The target is the bacterial ribonuclease VapC.

Target sequence: MILVDSSVWIDYFRGTVTPQTEKLDSLLGVEPVATGDLILAEVLQGFSSERDFNQAKKLMTSLVIIDLGGQEMAIQAARNFRSLRALGVTVRKTIDTVIATRCIESGLALLYSDRDFDPFVEHLGLRSALTET

Starting minibinder sequence: QSSSSFFSKERLKRITMKFIENLLVQLKRNGGGDEEEVRKLLKKIAELIEDVPELEEEERRRRRQ

This is the structural model for those sequences.
Amino acid sequence: MILVDSSVWIDYFRGTVTPQTEKLDSLLGVEPVATGDLILAEVLQGFSSERDFNQAKKLMTSLVIIDLGGQEMAIQAARNFRSLRALGVTVRKTIDTVIATRCIESGLALLYSDRDFDPFVEHLGLRSALTET
Amino acid sequence: QSSSSFFSKERLKRITMKFIENLLVQLKRNGGGDEEEVRKLLKKIAELIEDVPELEEEERRRRRQ
Repeated sequence: MILVDSSVWIDYFRGTVTPQTEKLDSLLGVEPVATGDLILAEVLQGFSSERDFNQAKKLMTSLVIIDLGGQEMAIQAARNFRSLRALGVTVRKTIDTVIATRCIESGLALLYSDRDFDPFVEHLGLRSALTET
Repeated sequence: QSSSSFFSKERLKRITMKFIENLLVQLKRNGGGDEEEVRKLLKKIAELIEDVPELEEEERRRRRQ
């Protein structure tokens, strides 16, 4: 199962061609694709028209939606942030740490374009969907 | 105006078809599984088809006897 990050969804819906959106397009209807609850919020907040919001909502909620939070994930996200900081890497957004931590703990690959995820792949065992498949 | 073109009619149709294909694969994999899950998947497919009436009408023509 592959979790897709917000920026890849936004680019895909916008029709922007990137390696990540091409990968997403090839996965739909072939491999299990999921999103996260907080990722859903990030994507949907970007639509200003009610029509576009409702269309994006129906598409996104047709997917498996993974709860990204909870006490155990919060504790593990904090551990992972501290591990990267000890290596000289400070992740700027807590949500990125939470997303990466859920993927690591649940054995999910992440499809992402935000380079802030690169340290999780390099150091903490995050699987990148672009490079693995 | 350009803001209303975020989902062009043709891009929305293409994307919706990809998501329907994804749901159909999930339904096929769950064909011998939980009846409740099958019902949820079928409901989601119907909701996507209803948002794009051209897709719903084409699907119904192909499914008619």

Every structure here, and every gain, loss or tie, is computed rather than measured.

## Candidate 1

Q: Are the binder mutations E21M and L48Y a gain or a loss against the starting design, our incumbent?

A: A predicted loss. Binder position 21 only grazes target G29 either way. Y48 keeps leucine's contacts with target K58 and L59, adding hydrogen bonds to their backbones and to S62, while binder N22 loses its bond to target G29. Extra contacts need not mean a better design.

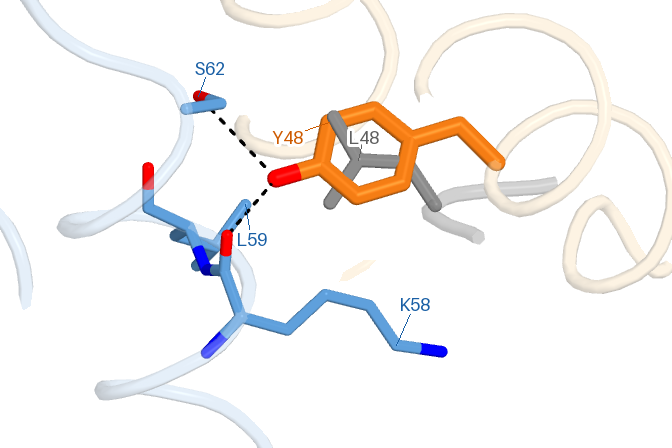
L48Y beside target K58, L59 and S62, with the old side chain gray, the new one orange and target residues blue. Only one of the repeated predictions is pictured each time, with dashes for its possible hydrogen bonds; the description keeps to bonds found in a majority of the models.

## Candidate 2

Q: Where does F7L with L48V belong: stronger binder, weaker binder or no change?

A: Weaker, by prediction. In the binder's loop, F7 lies against target F13, F47, D52, Q55 and A56; leucine no longer reaches the last two. V48 likewise gives up target K58. Both smaller side chains cover less of the target, which may explain the decline.

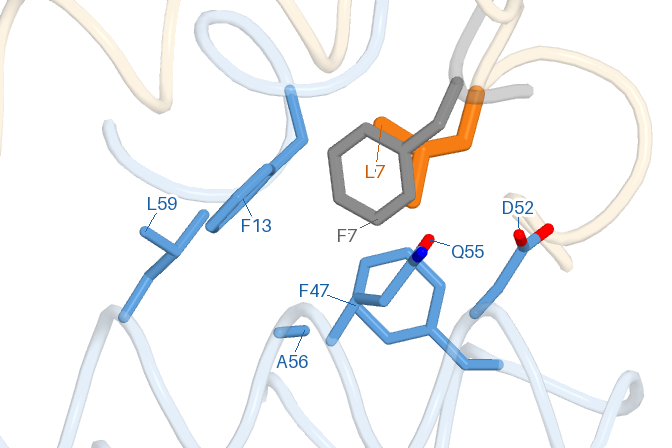
F7L among target F13, F47, D52, Q55 and A56.

## Candidate 3

Q: True or false: relative to the incumbent, F6Y with K18V favors binding.

A: False; it is expected to disfavor binding. Y6 hydrogen-bonds to target R14 but leaves target F13. In the binder's first helix, V18 still meets target L28 but cannot make lysine's hydrogen bond to the target's D25 backbone. Either mutation could be responsible.

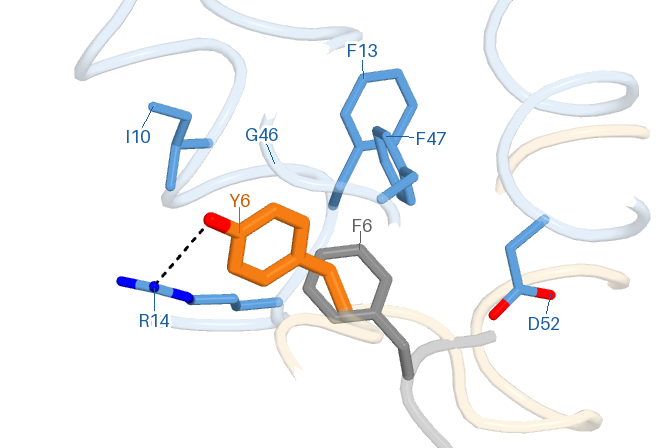
F6Y near target F13, R14, G46 and F47.

## Candidate 4

Q: How should N22F with K44R rank against the incumbent?

A: Far below it in predicted binding. F22 spreads across target L28, P32, V33 and L63, giving up asparagine's hydrogen bond to the G29 backbone. R44 stays against target S62 and adds a bond to its backbone. Placing a bulky ring beside polar backbone groups seems the likelier problem, though neither mutation is tested alone.

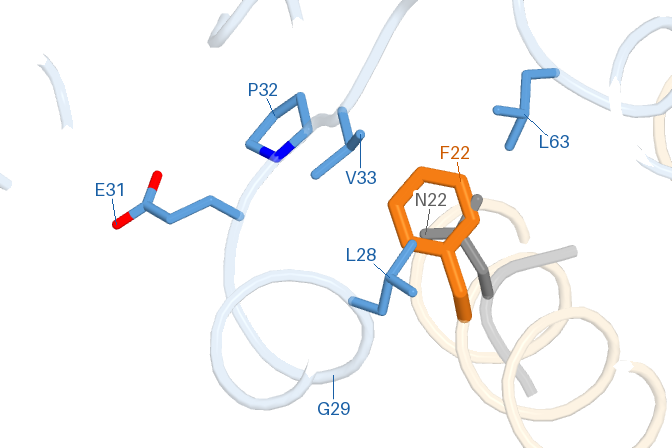
N22F with target L28, G29, P32, V33 and L63.

## Candidate 5

Q: Would you call R11W with L23R a gain or a loss?

A: Neither; the prediction is a wash. Binder R11 touches target R14 and bonds to the F13 backbone, whereas tryptophan touches target Y12 and G15 and bonds to the Y12 backbone. R23 only brushes target S62, where leucine rests more closely. The exchanges may balance, and the incumbent stays.

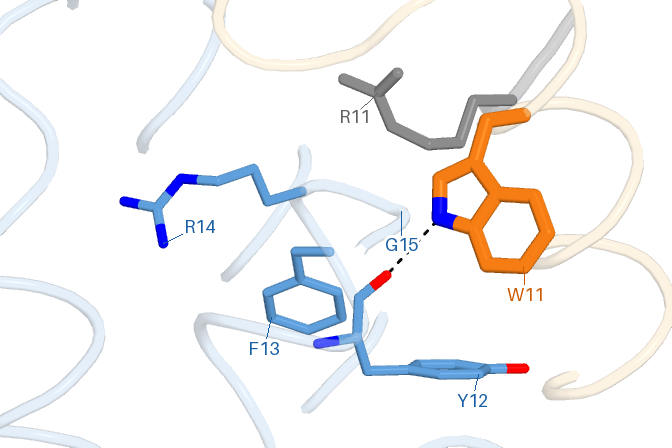
R11W alongside target Y12, F13, R14 and G15.

## Candidate 6

Q: Sort F7Y with L23Y: stronger, weaker or unchanged?

A: Weaker, as modelled. Y23 preserves the contact with target S62, but Y7 has no lasting contact at all, abandoning the patch around target F13 and F47. The added hydroxyl may be poorly suited to that largely nonpolar spot.

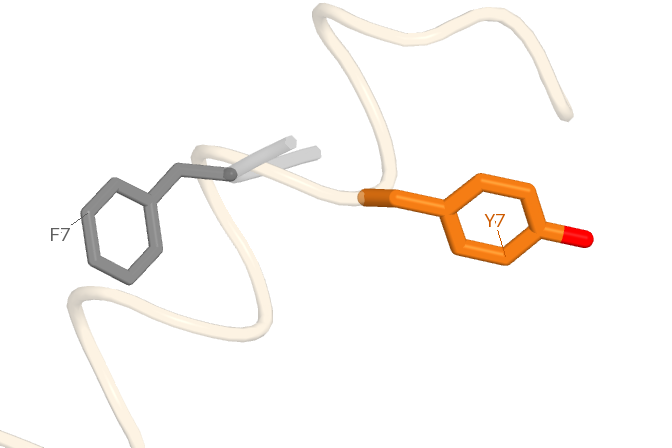
F7Y, with the old binder laid onto the new pose and no target residue near enough to draw.

## Candidate 7

Q: True or false: F6P with Q26F favors binding.

A: False; computed binding is about the same, so neither is kept. P6 retains target R14 and F47 and trades F13 for D52. Binder Q26 scarcely reaches target V64, while F26 lies against M1, P32, V33 and V64. A gain at one site could be masking a loss at the other.

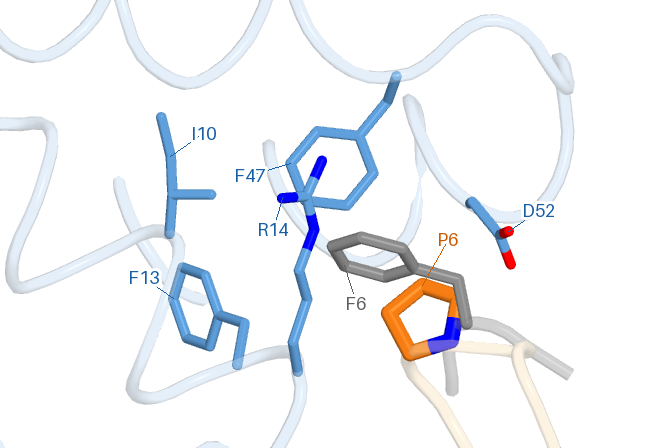
F6P near target F13, R14, F47 and D52.

## Candidate 8

Q: Where would you rank R14K with Q26N?

A: Level with the incumbent in predicted binding, so it is set aside. Binder R14 forms a salt bridge with target D25 that lysine fails to maintain, despite sharing its charge. N26 only skims target P32 and V64. The salt bridge appears dispensable here.

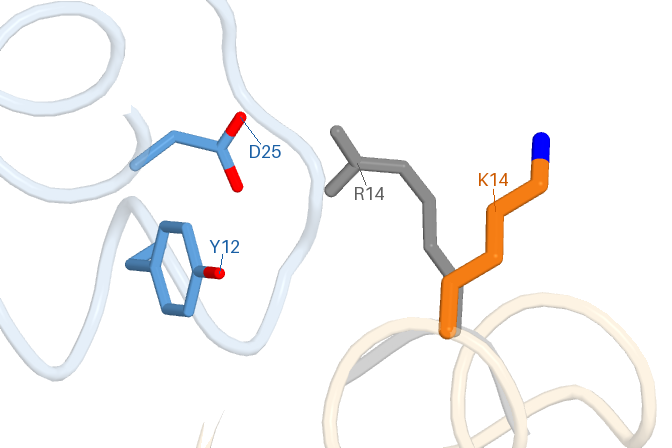
Binder R14K with target Y12 and D25.

## Candidate 9

Q: In your view, is R11Y with I15Y a gain or a loss?

A: A computed tie, and the incumbent stands. Y11 exchanges arginine's contacts with target F13 and R14 for G15. Y15 leaves target L59 but hydrogen-bonds to the backbones of Y12, F13 and G15. Those bonds may merely offset what is lost, including binder F19's contact with target L28.

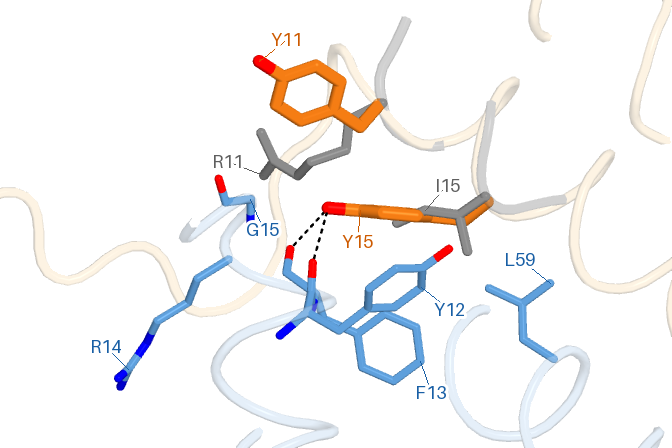
I15Y and R11Y beside target Y12, F13, R14, G15 and L59.

## Candidate 10

Q: Which bin takes F7L with R11K: stronger, weaker or no change?

A: Weaker, the prediction says. L7 again falls short of target Q55 and A56, and binder I15 again loses target L59. K11 touches target G15 without arginine's bond to the F13 backbone. A repeated decline with a different partner mutation strengthens the case for phenylalanine at binder position 7.

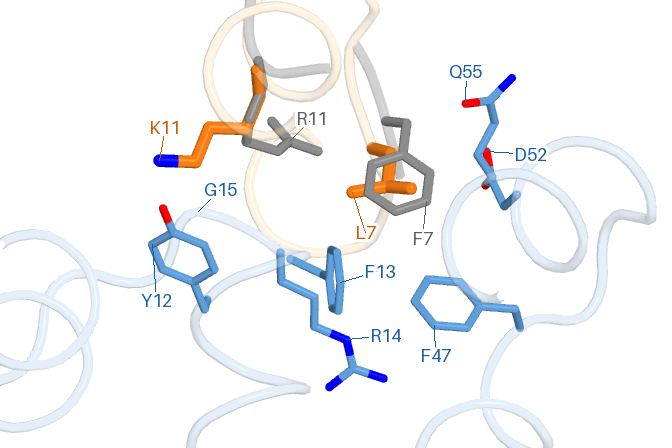
F7L and R11K with target F13, G15, F47, D52 and Q55.

## Candidate 11

Q: True or false: R14H with Q26R favors binding over the incumbent.

A: True, as predicted, and this becomes the incumbent. H14 replaces the salt bridge to target D25 with a hydrogen bond. Where glutamine hardly reaches target V64, R26 lies along P32 and V64 and bonds to the S62 backbone. Arginine's long stem and polar tip plausibly suit that mixed surface, but its contribution cannot be separated from that of H14.

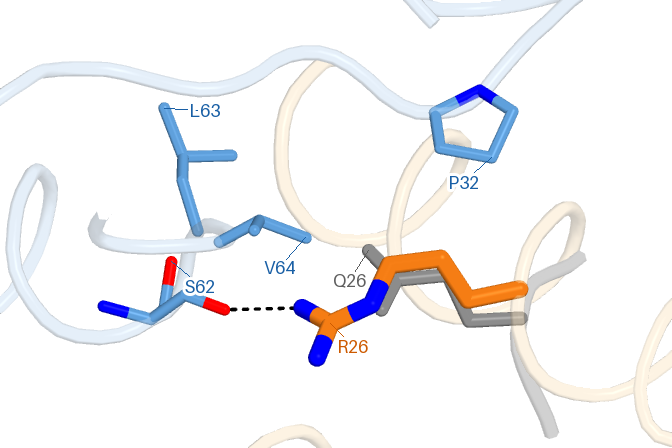
Q26R among target P32, S62, L63 and V64.

## Candidate 12

Q: With H14 and R26 in place, how does adding R11M and D51Y rank?

A: Below the incumbent in modelled binding. M11 keeps target G15 but loses Y12, including the bond to its backbone. In the binder's second helix, Y51 swaps a salt bridge with target K58 for a hydrogen bond to Q55. Since some other replacements at position 11 appear tolerated, the lost charge pair is a reasonable suspect.

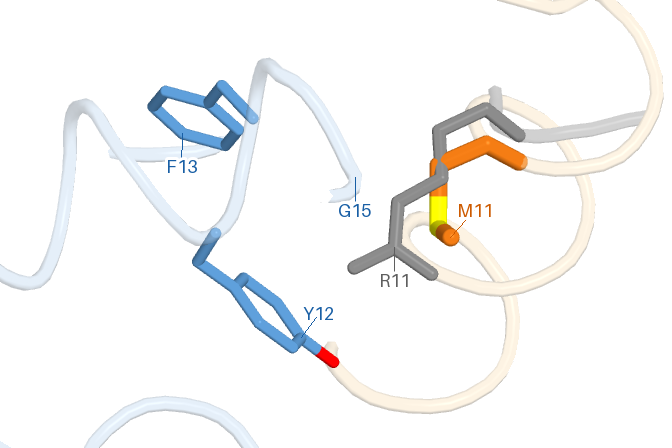
R11M next to target Y12, F13 and G15.

## Candidate 13

Q: Is L48H with P53R a gain or a loss?

A: A predicted gain, and both mutations join the incumbent. L48 at this stage touches only target K58; histidine also reaches L59 and S62, hydrogen-bonding to the serine. Binder position 53 has no persistent target contact before or after, though an indirect effect remains possible. Tyrosine also bonds to target S62 in candidate 1, so histidine's smaller ring may matter as well as its polarity.

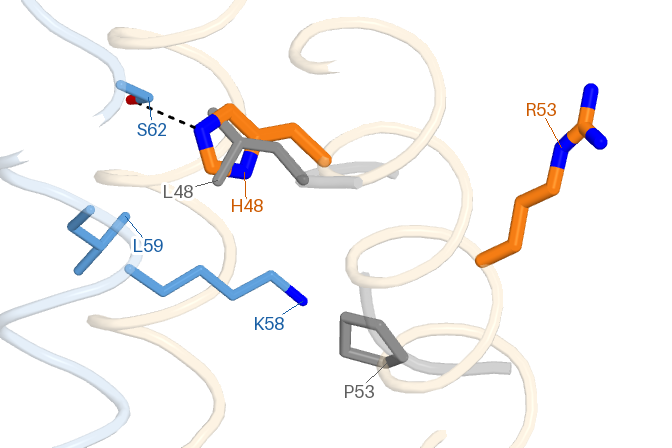
L48H and P53R, with target K58, L59 and S62.

## Candidate 14

Q: Stronger, weaker or no change for S8K with L55F?

A: No change in expected binding, and neither is carried forward. Binder position 8 makes no sustained contact as serine or lysine. F55 just grazes target Q55, whereas leucine has no steady partner. Both sites seem too peripheral here to matter much.

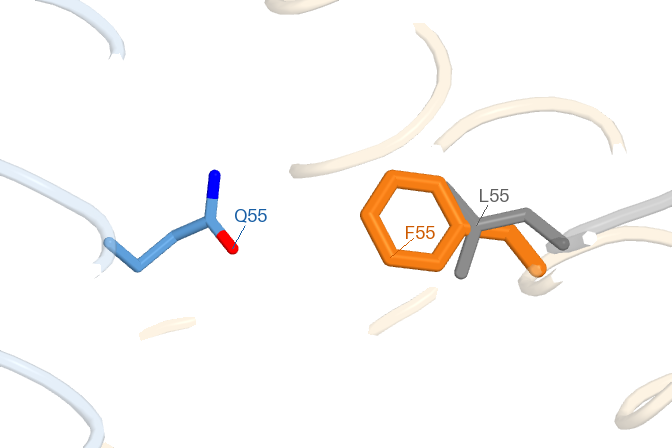
L55F near target Q55.

## Candidate 15

Q: True or false: F6Y with L12Y favors binding.

A: False; predicted binding weakens. Y12 settles against target Q55 and L59, which leucine only brushes. Y6 again bonds to target R14, but loses F13 and D52. Both candidates carrying F6Y decline, suggesting that the hydroxyl is unwelcome. Losing target F13 may not be the whole reason, since the proline candidate loses it too and ties.

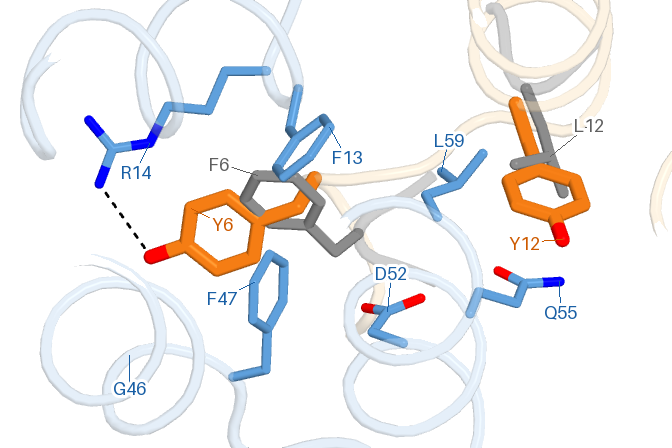
F6Y and L12Y with target F13, R14, F47, D52, Q55 and L59.

## Candidate 16

Q: How would you place L12Q with F19V against the incumbent?

A: Level in computed binding, so the incumbent remains. Binder F19 nestles among target W9, F13, L28, L59 and L63, while valine reaches only the last two. Q12 turns a glancing contact into hydrogen bonds with target R51 and Q55, perhaps compensating for the lost hydrophobic packing.

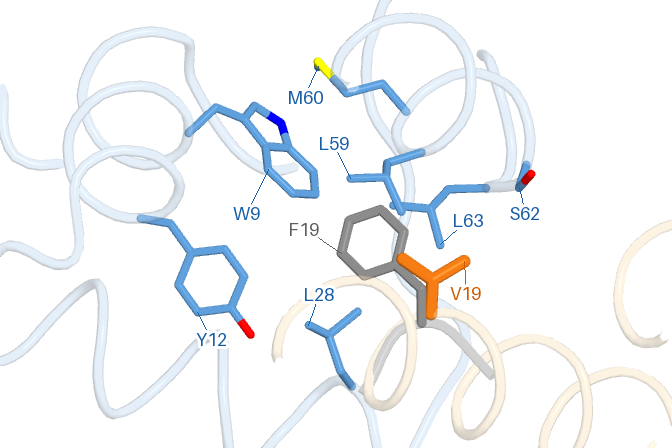
F19V among target W9, L28, L59 and L63.

## Candidate 17

Q: Would you expect a gain or a loss from S5H with F19W?

A: A large predicted loss. W19 retains only target L59 from phenylalanine's hydrophobic cluster. Binder S5 skims target R51 and D52, whereas H5 meets I10, V43, G46 and F47. The pose shifts, and binder F6 loses target F13, F47 and D52. Tryptophan may be too bulky, or histidine may draw the loop out of place.

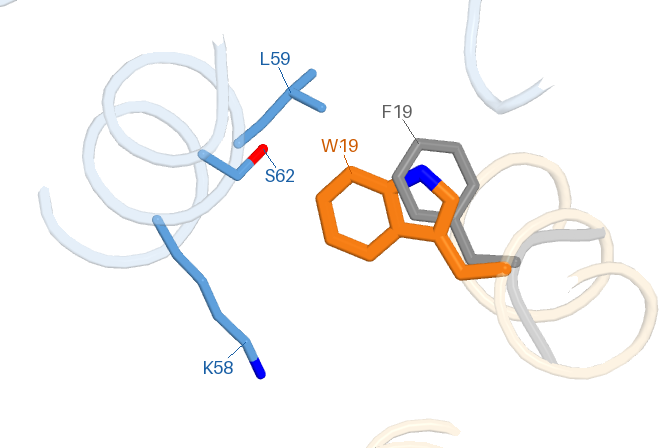
F19W with target K58, L59 and S62, the old binder laid onto the new pose.

## The resulting design

The best design is candidate 13, carrying R14H, Q26R, L48H and P53R. Its predicted binding is far better than the start's, and its interface is modelled with confidence.

Final sequence: QSSSSFFSKERLKHITMKFIENLLVRLKRNGGGDEEEVRKLLKKIAEHIEDVRELEEEERRRRRQ

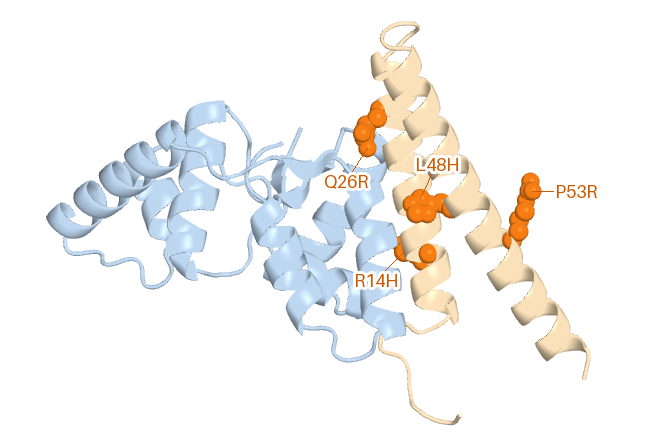
The final complex, with the target pale blue, the binder pale orange and side chains that differ from the start as orange spheres.

## What VapC wants from a binder

The predictions favor a hydrophobic center: binder F6 and F7 against target F13 and F47, binder I15 against target Y12, F13 and L59, and binder F19 in the cluster around target W9, L28 and L63. Phenylalanine at position 7 has the most consistent support.

Around that center, they favor side chains that combine close packing with hydrogen bonds. Binder K18 and N22 engage the target backbone, R26 spans target P32 and V64 while bonding to the S62 backbone, and H48 bonds to target S62. Binder H14 bonds to target D25, and acidic D51 pairs with target K58. Binder position 11 appears more tolerant of change.

The predictions disfavor candidates with tyrosine at binder position 6, 7, 48 or 51, leucine at 7, or valine at 18 or 48, and especially those with tryptophan at 19 or phenylalanine at 22. Because the mutations come in pairs, each single-position preference remains an inference.